# Mutating a nanobody against a Nocardioides WXG protein

The target is a Nocardioides protein of the WXG100 family (proteins of 100 residues with WXG), or possibly one domain of it.

Target sequence: MSNSMQGMDTDQGREVGQNMGSQAGQVAGMVSSISAMIQGLKWTGSDRETFESDWSGSFAPQANNASQTLEEQGRTLVWHADRQDAASS

Starting nanobody, numbered sequentially along the chain: EVQLVESGGGLVQPGGSLRLSCVGSGRTDSIPAMGWYRQAPGQEPEFLARILVVGITSYADSVKGRFTISRDLAKSTVYLQMDYLKPEDTAVYYCNALGAVGFYDAWGQGTQVTVSS

All structures here are computed models, and the binding outcomes are predicted from them rather than measured.

## Round 1: Arg50Ser + Ser58Ala + Asn96Gly

The predicted effect of Arg50Ser + Ser58Ala + Asn96Gly is that binding gets much weaker. In the parent sequence, CDR2's Arg50 forms a salt bridge with target Glu71 and hydrogen bonds with target Asn64 and Ser67. CDR3's Asn96 also bonds to that glutamate, while CDR2's Ser58 only grazes the target. The mutant cannot be placed reliably, plausibly because such short side chains leave this polar network unmet. The parent stays.

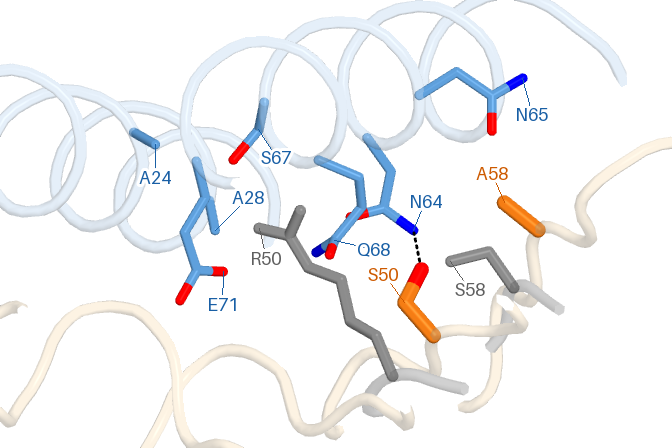
Arg50Ser and Ser58Ala near target Asn64, Ser67, Gln68 and Glu71, with old side chains in gray, new ones in orange and target residues in blue. These views use one predicted model apiece and draw its polar contacts as dashes; the text follows the consensus of the predictions, so the two can differ.

## Round 2: Leu98Phe + Gly102Thr

With Leu98Phe + Gly102Thr, the modeled complex seems more loosely bound. Both positions lie in CDR3. Phe98 covers the same target residues as leucine: Gly21, Ala24, Gly25 and Glu71. Thr102 gives up glycine's faint contact with target Gln18. These small differences do not explain the loss, and neither mutation is kept.

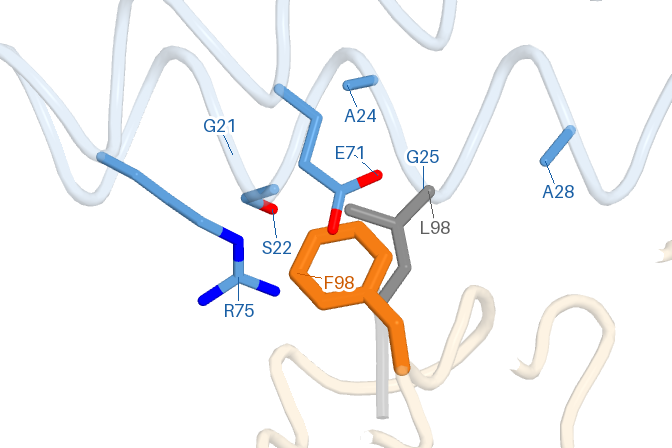
Leu98Phe beside target Gly21, Ala24, Gly25 and Glu71.

## Round 3: Pro32Leu + Ile56Met + Ala100Pro

Pro32Leu + Ile56Met + Ala100Pro is predicted to make the nanobody a tighter binder than its parent. In CDR1, Leu32 keeps proline's contact with target Gly25 and trades target Ala28 for Gly29. In CDR2, Ile56 rests only on target Asn64, whereas the longer, flexible Met56 also reaches target Val31, Ala60 and Pro61.

In CDR3, Pro100 makes a backbone hydrogen bond to target Ser22, where alanine has no lasting contact. The binder's Val101 backbone also bonds to target Gln18, and its Arg50 to the backbone of target Asn64. Wider nonpolar coverage and a stiffer loop may both help. All three mutations enter the parent sequence.

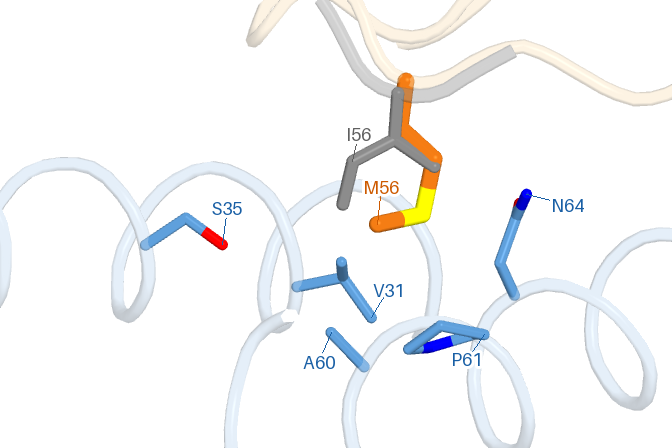
Ile56Met among target Val31, Ala60, Pro61 and Asn64.

## Round 4: Asn96Asp + Leu98Met + Gly102Phe

With Asn96Asp + Leu98Met + Gly102Phe in place, the target is predicted to be engaged far worse than by the parent. Asn96 lies against target Arg75, and aspartate turns this into a salt bridge, but it also brings a negative charge close to target Glu71. Repulsion may offset the new attraction. Met98 loses target Gly21, and Phe102 leans on target Gln18 while the binder's Val101 loses its bond there. The parent is retained.

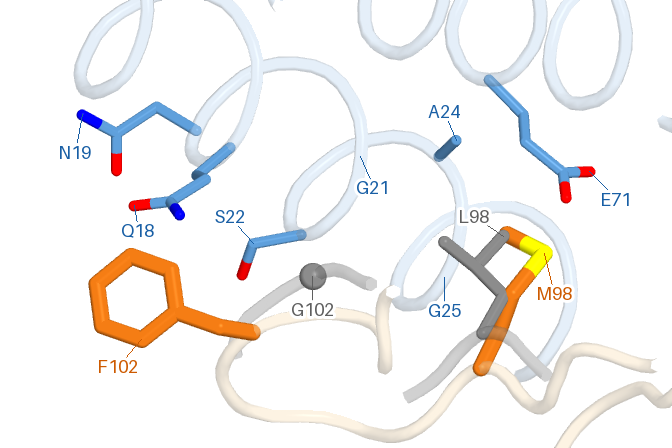
Leu98Met and Gly102Phe near target Gln18, Gly21, Ala24, Gly25 and Glu71.

## Round 5: Phe103Asp + Asp105Ala

Carrying Phe103Asp + Asp105Ala, the binder is expected to underperform the parent. CDR3's Phe103 spreads over target Gln18, Gly21, Glu71, Gly74 and Arg75, and bonds to Gln18 through its backbone. Asp103 holds none of these contacts, while position 105 just brushes target Arg75 before and after. Glycines leave flat patches on a helix that suit an aromatic ring, so losing the ring is the likelier cause. Both mutations are dropped.

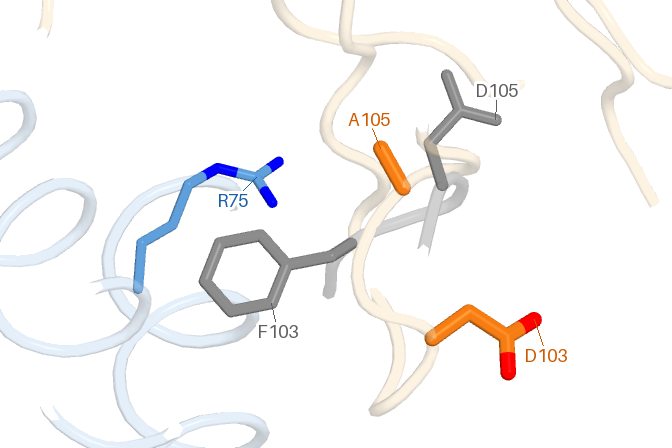
Phe103Asp and Asp105Ala with target Arg75, the old binder superimposed on the new pose.

## Round 6: Met56Leu + Leu98Thr + Pro100His

Predicted affinity following Met56Leu + Leu98Thr + Pro100His turns out much lower. Leu56 keeps methionine's contacts except target Val31. The small, polar Thr98 leaves target Gly21, Ala24 and Gly25, and His100 lacks proline's bond to target Ser22. The binder's Leu32, Leu52 and Val54 lose contacts too. New framework hydrogen bonds to target Arg75 and Thr76 apparently cannot offset this loosening across the loops. The parent stands.

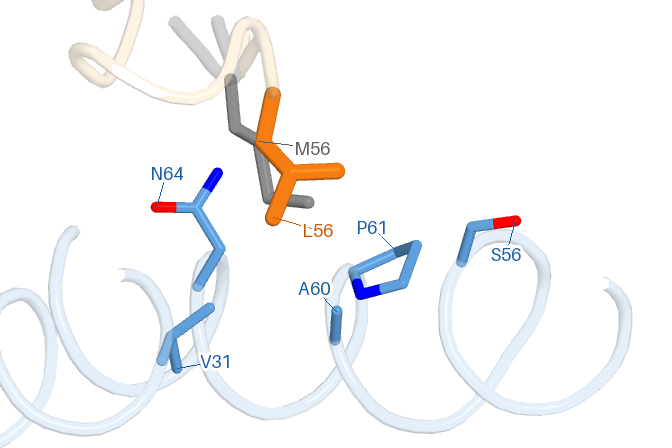
Met56Leu near target Val31, Ala60, Pro61 and Asn64.

## Round 7: Thr57Asn + Phe103Trp

The likely effect of Thr57Asn + Phe103Trp is that predicted binding gets weaker. CDR2 position 57 skims target Asn64 with either side chain. Trp103 retains target Gly21, Gly74 and Arg75 and reaches Val78, but loses Gln18 and Glu71. The binder's Leu98 also leaves target Gly21, and its Val54 loses a backbone bond to target Ser32. The larger ring may fit this patch less well than phenylalanine. Neither mutation carries forward.

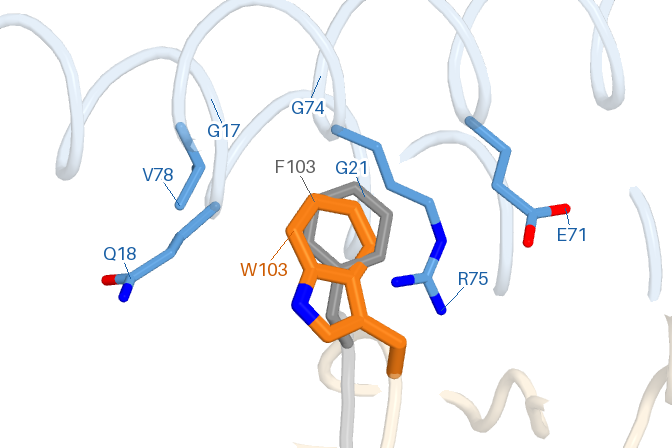
Phe103Trp among target Gln18, Gly21, Glu71, Gly74, Arg75 and Val78.

## Round 8: Ala33Leu + Val101Glu

With Ala33Leu + Val101Glu, the modeled complex seems more tightly bound. CDR1's Ala33 has no stable contact, whereas leucine just reaches target Ala28 and Glu71. Glu101 loses valine's backbone bond to target Gln18 and only brushes that residue and Ser22. The binder's framework Tyr37 newly rests against target Glu71. Leucine may fill a little spare room, but the contacts offer no clear explanation. Both mutations join the parent sequence.

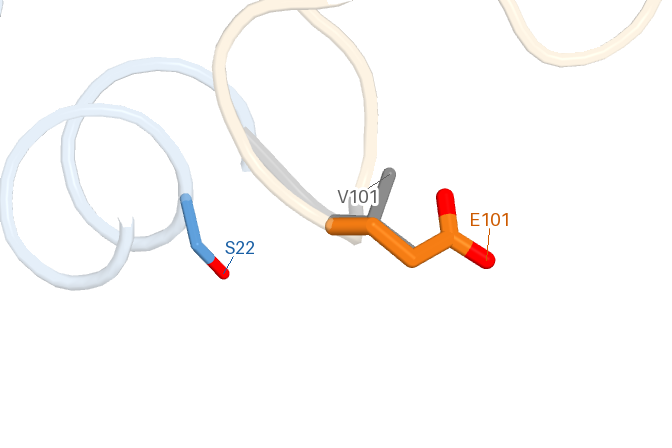
Val101Glu beside target Ser22.

## Round 9: Leu52Ile + Tyr104Pro

Leu52Ile + Tyr104Pro is expected to yield a tighter binder than the parent. In CDR2, Ile52 keeps leucine's nonpolar contacts with target Ala28 and Val31 but leaves target Asn64. In CDR3, Pro104 lightly meets target Gln18, where tyrosine has no persistent contact.

Elsewhere on the binder, Val53 gains a backbone bond to target Ser32, Tyr37 bonds to target Arg75, and Glu44 settles against target Thr76, while Leu98 eases off target Ala24 and Gly25. Isoleucine and proline both restrict the backbone, so the gain may come from how the loops sit. Both are adopted.

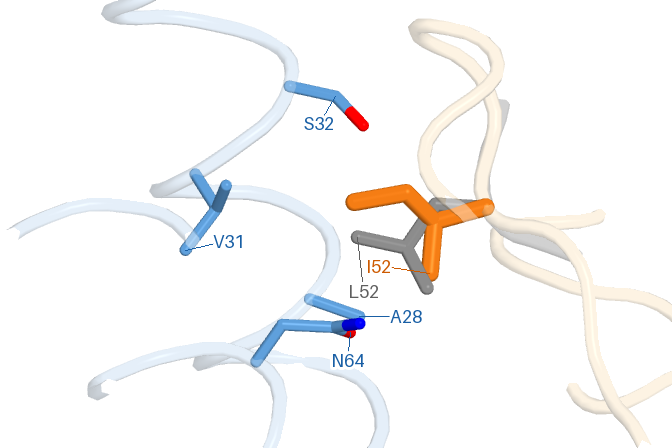
Leu52Ile near target Ala28, Val31, Ser32 and Asn64.

## Round 10: Leu32Phe + Val54Ile + Asp105Glu

With Leu32Phe + Val54Ile + Asp105Glu in place, the target is predicted to be engaged worse than by the parent. Phe32 extends leucine's contact with target Gly25 to Gln26 and Gly29, and Ile54 reproduces valine's contacts with target Ser32 and Ser35. In this parent, Asp105 forms a salt bridge with target Arg75, despite lying near target Glu71. The longer Glu105 makes no steady contact, and losing that bridge may outweigh the added packing. The parent is unchanged.

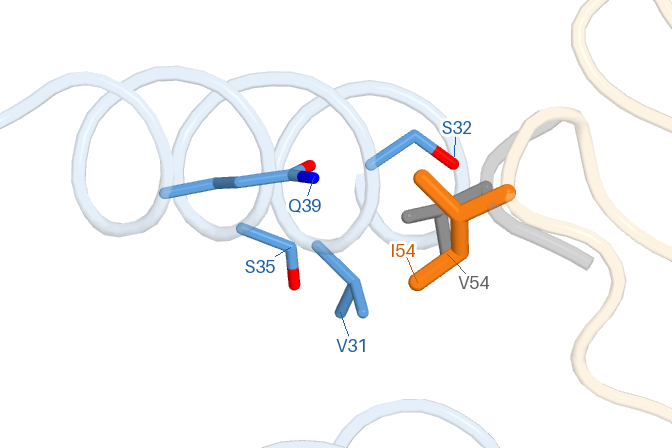
Val54Ile beside target Ser32 and Ser35.

## Round 11: Arg50Asn + Asn96Trp

With Arg50Asn + Asn96Trp, the binder is expected to underperform the parent by a wide margin. Both original residues engage target Glu71, Arg50 by a salt bridge and Asn96 by a hydrogen bond. Asparagine at 50 is short and uncharged, and tryptophan at 96 is far bulkier, so both links are probably lost. No dependable binding arrangement emerges, and the pair is discarded.

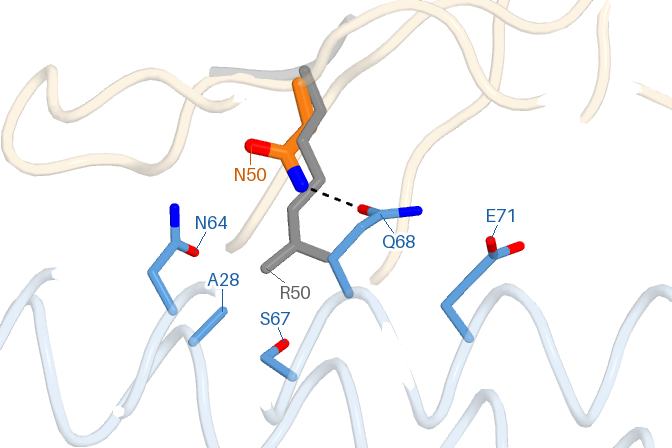
Arg50Asn near target Asn64, Ser67, Gln68 and Glu71.

## Round 12: Arg50Lys + Pro100His

Predicted affinity following Arg50Lys + Pro100His turns out much lower. Lys50 still bonds to target Ser67 and the Asn64 backbone, but loses the Glu71 salt bridge and the other bond to Asn64. His100 preserves the backbone bond to target Ser22, while the binder's Glu44 leaves target Thr76. Positive charge alone seems insufficient: arginine's broad guanidinium group can serve more partners at once than lysine's amine. Losing proline's rigidity may also matter. The parent stays.

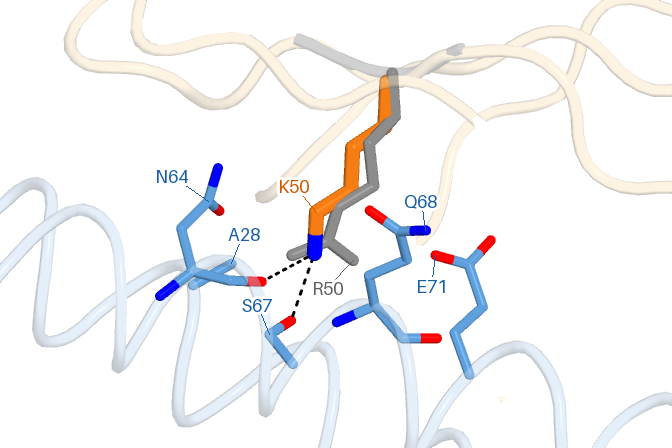
Arg50Lys near target Asn64, Ser67, Gln68 and Glu71.

## Round 13: Ile52Lys + Met56His + Leu98Asn

The expected effect of Ile52Lys + Met56His + Leu98Asn is that binding gets far weaker. In the parent, Ile52 covers target Ala28 and Val31, Met56 covers target Ala60, Pro61 and Asn64, and Leu98 skims target Gly21, Ala24 and Gly25. The mutant's position is too uncertain to read contacts from. Burying charged or polar groups against these largely nonpolar surfaces is probably costly. None is kept.

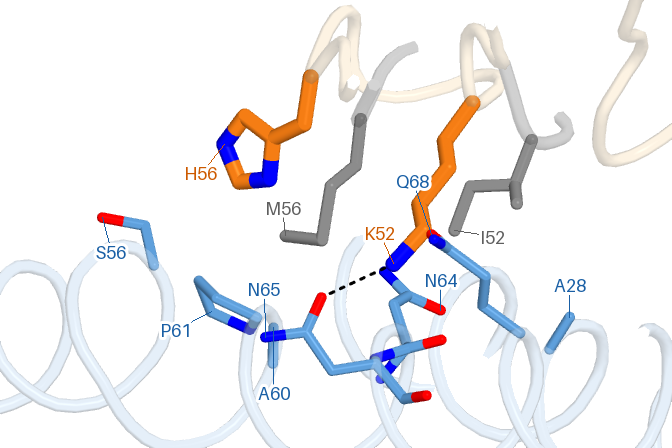
Ile52Lys and Met56His near target Ala28, Ala60, Pro61 and Asn64.

## Round 14: Ser58Ala + Leu98Ala

With Ser58Ala + Leu98Ala, the modeled complex seems much more loosely bound. Ser58 now hydrogen-bonds to target Gln68, which alanine can touch but, lacking a hydroxyl, cannot bond to. Ala98 loses leucine's light contacts altogether. Other binder residues shift: Leu32 slides from target Gly25 to Ala28 and Gly29, Ile52 leaves target Ala28, and Val53 loses its bond to target Ser32. Leu98 may support the loops more than its own contacts suggest. The parent is retained.

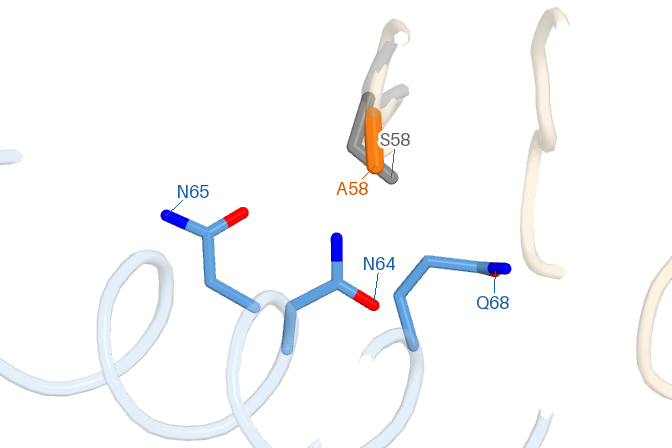
Ser58Ala near target Asn64, Asn65 and Gln68.

## Round 15: Arg50Gly + Val53Tyr + Phe103Ser

Arg50Gly + Val53Tyr + Phe103Ser is predicted to make the nanobody a far looser binder than its parent. The mutations remove the arginine that bridges to target Glu71 and the ring over target Gly21 and Gly74, and add bulk where Val53 meets target Ser32. The model settles on no trustworthy placement, so their separate costs are unknown. All three are set aside.

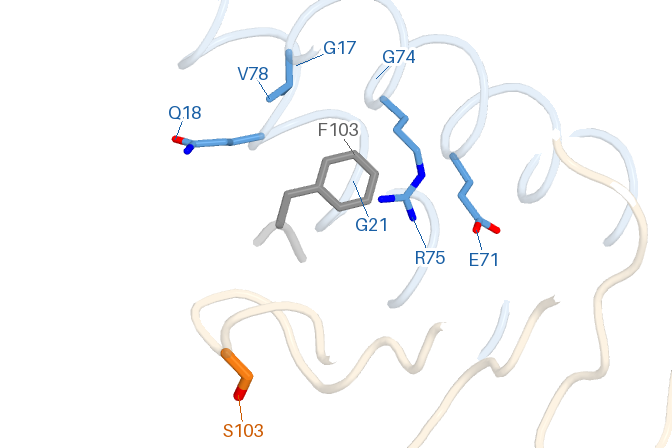
Phe103Ser near target Gln18, Gly21, Gly74 and Arg75, with the variant superimposed on the earlier design's pose.

## Round 16: Arg50Gln + Leu98Pro

With Arg50Gln + Leu98Pro in place, the target is predicted to be engaged far worse than by the parent. Glutamine can donate hydrogen bonds but cannot replace arginine's salt bridge to target Glu71. Proline may distort CDR3 where leucine faces target Gly21, Ala24 and Gly25. Both explanations are tentative, since the mutant has no reliable modeled position. The parent stands.

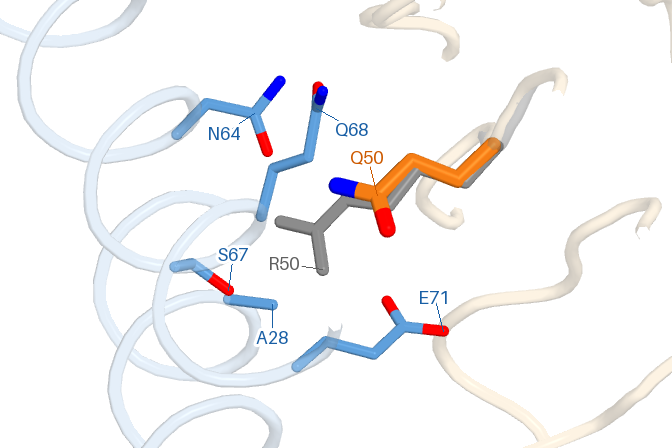
Arg50Gln near target Asn64, Ser67, Gln68 and Glu71, with the variant superimposed on the earlier design's pose.

## What the target wants from a binder

The best design comes from round 9 and carries Pro32Leu + Ala33Leu + Leu52Ile + Ile56Met + Ala100Pro + Val101Glu + Tyr104Pro. It is predicted to bind far better than the starting nanobody, with a confidently modeled interface.

Final sequence: EVQLVESGGGLVQPGGSLRLSCVGSGRTDSILLMGWYRQAPGQEPEFLARIIVVGMTSYADSVKGRFTISRDLAKSTVYLQMDYLKPEDTAVYYCNALGPEGFPDAWGQGTQVTVSS

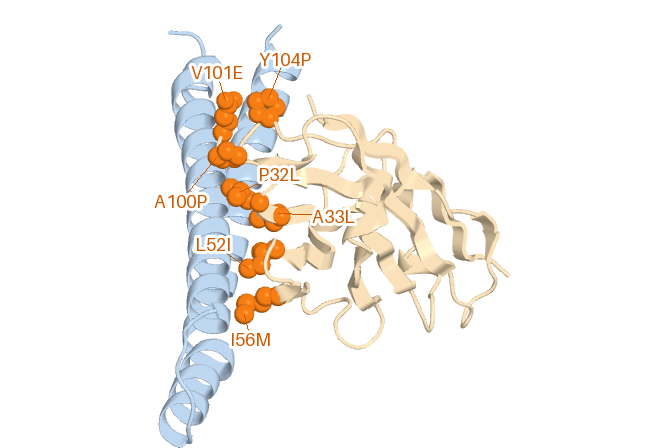
The final complex, with the target in pale blue, the binder in pale orange and side chains that differ from the start as orange spheres.

Because mutations always come in groups, each position's role is inferred. The predictions favor a polar center built around target Glu71, met by the binder's Arg50, Asn96 and Tyr37. Every variant lacking Arg50 fares far worse, even with lysine. Nearby, the binder's Ser58 offers a hydroxyl to target Gln68, and its Asp105 pairs with target Arg75.

Around this center, the predictions favor nonpolar side chains on the binder: Phe103 over target Gly21 and Gly74, Leu32 and Leu98 near target Gly25, Ile52 against target Ala28 and Val31, and Met56 over target Ala60 and Pro61. The backbones of the binder's Val53 and Val54 bond to target Ser32, and that of Pro100 to target Ser22. Framework residues Glu44, Pro45, Phe47 and Trp107 cover the target helix from Gln68 to Trp79.

The predictions argue against replacing Arg50, putting charge or bulk at binder position 96, and placing polar or very small residues on the nonpolar patches. Larger rings at binder positions 32, 98 and 103 also appear only in variants predicted to bind more weakly, so a close fit seems to matter more than size.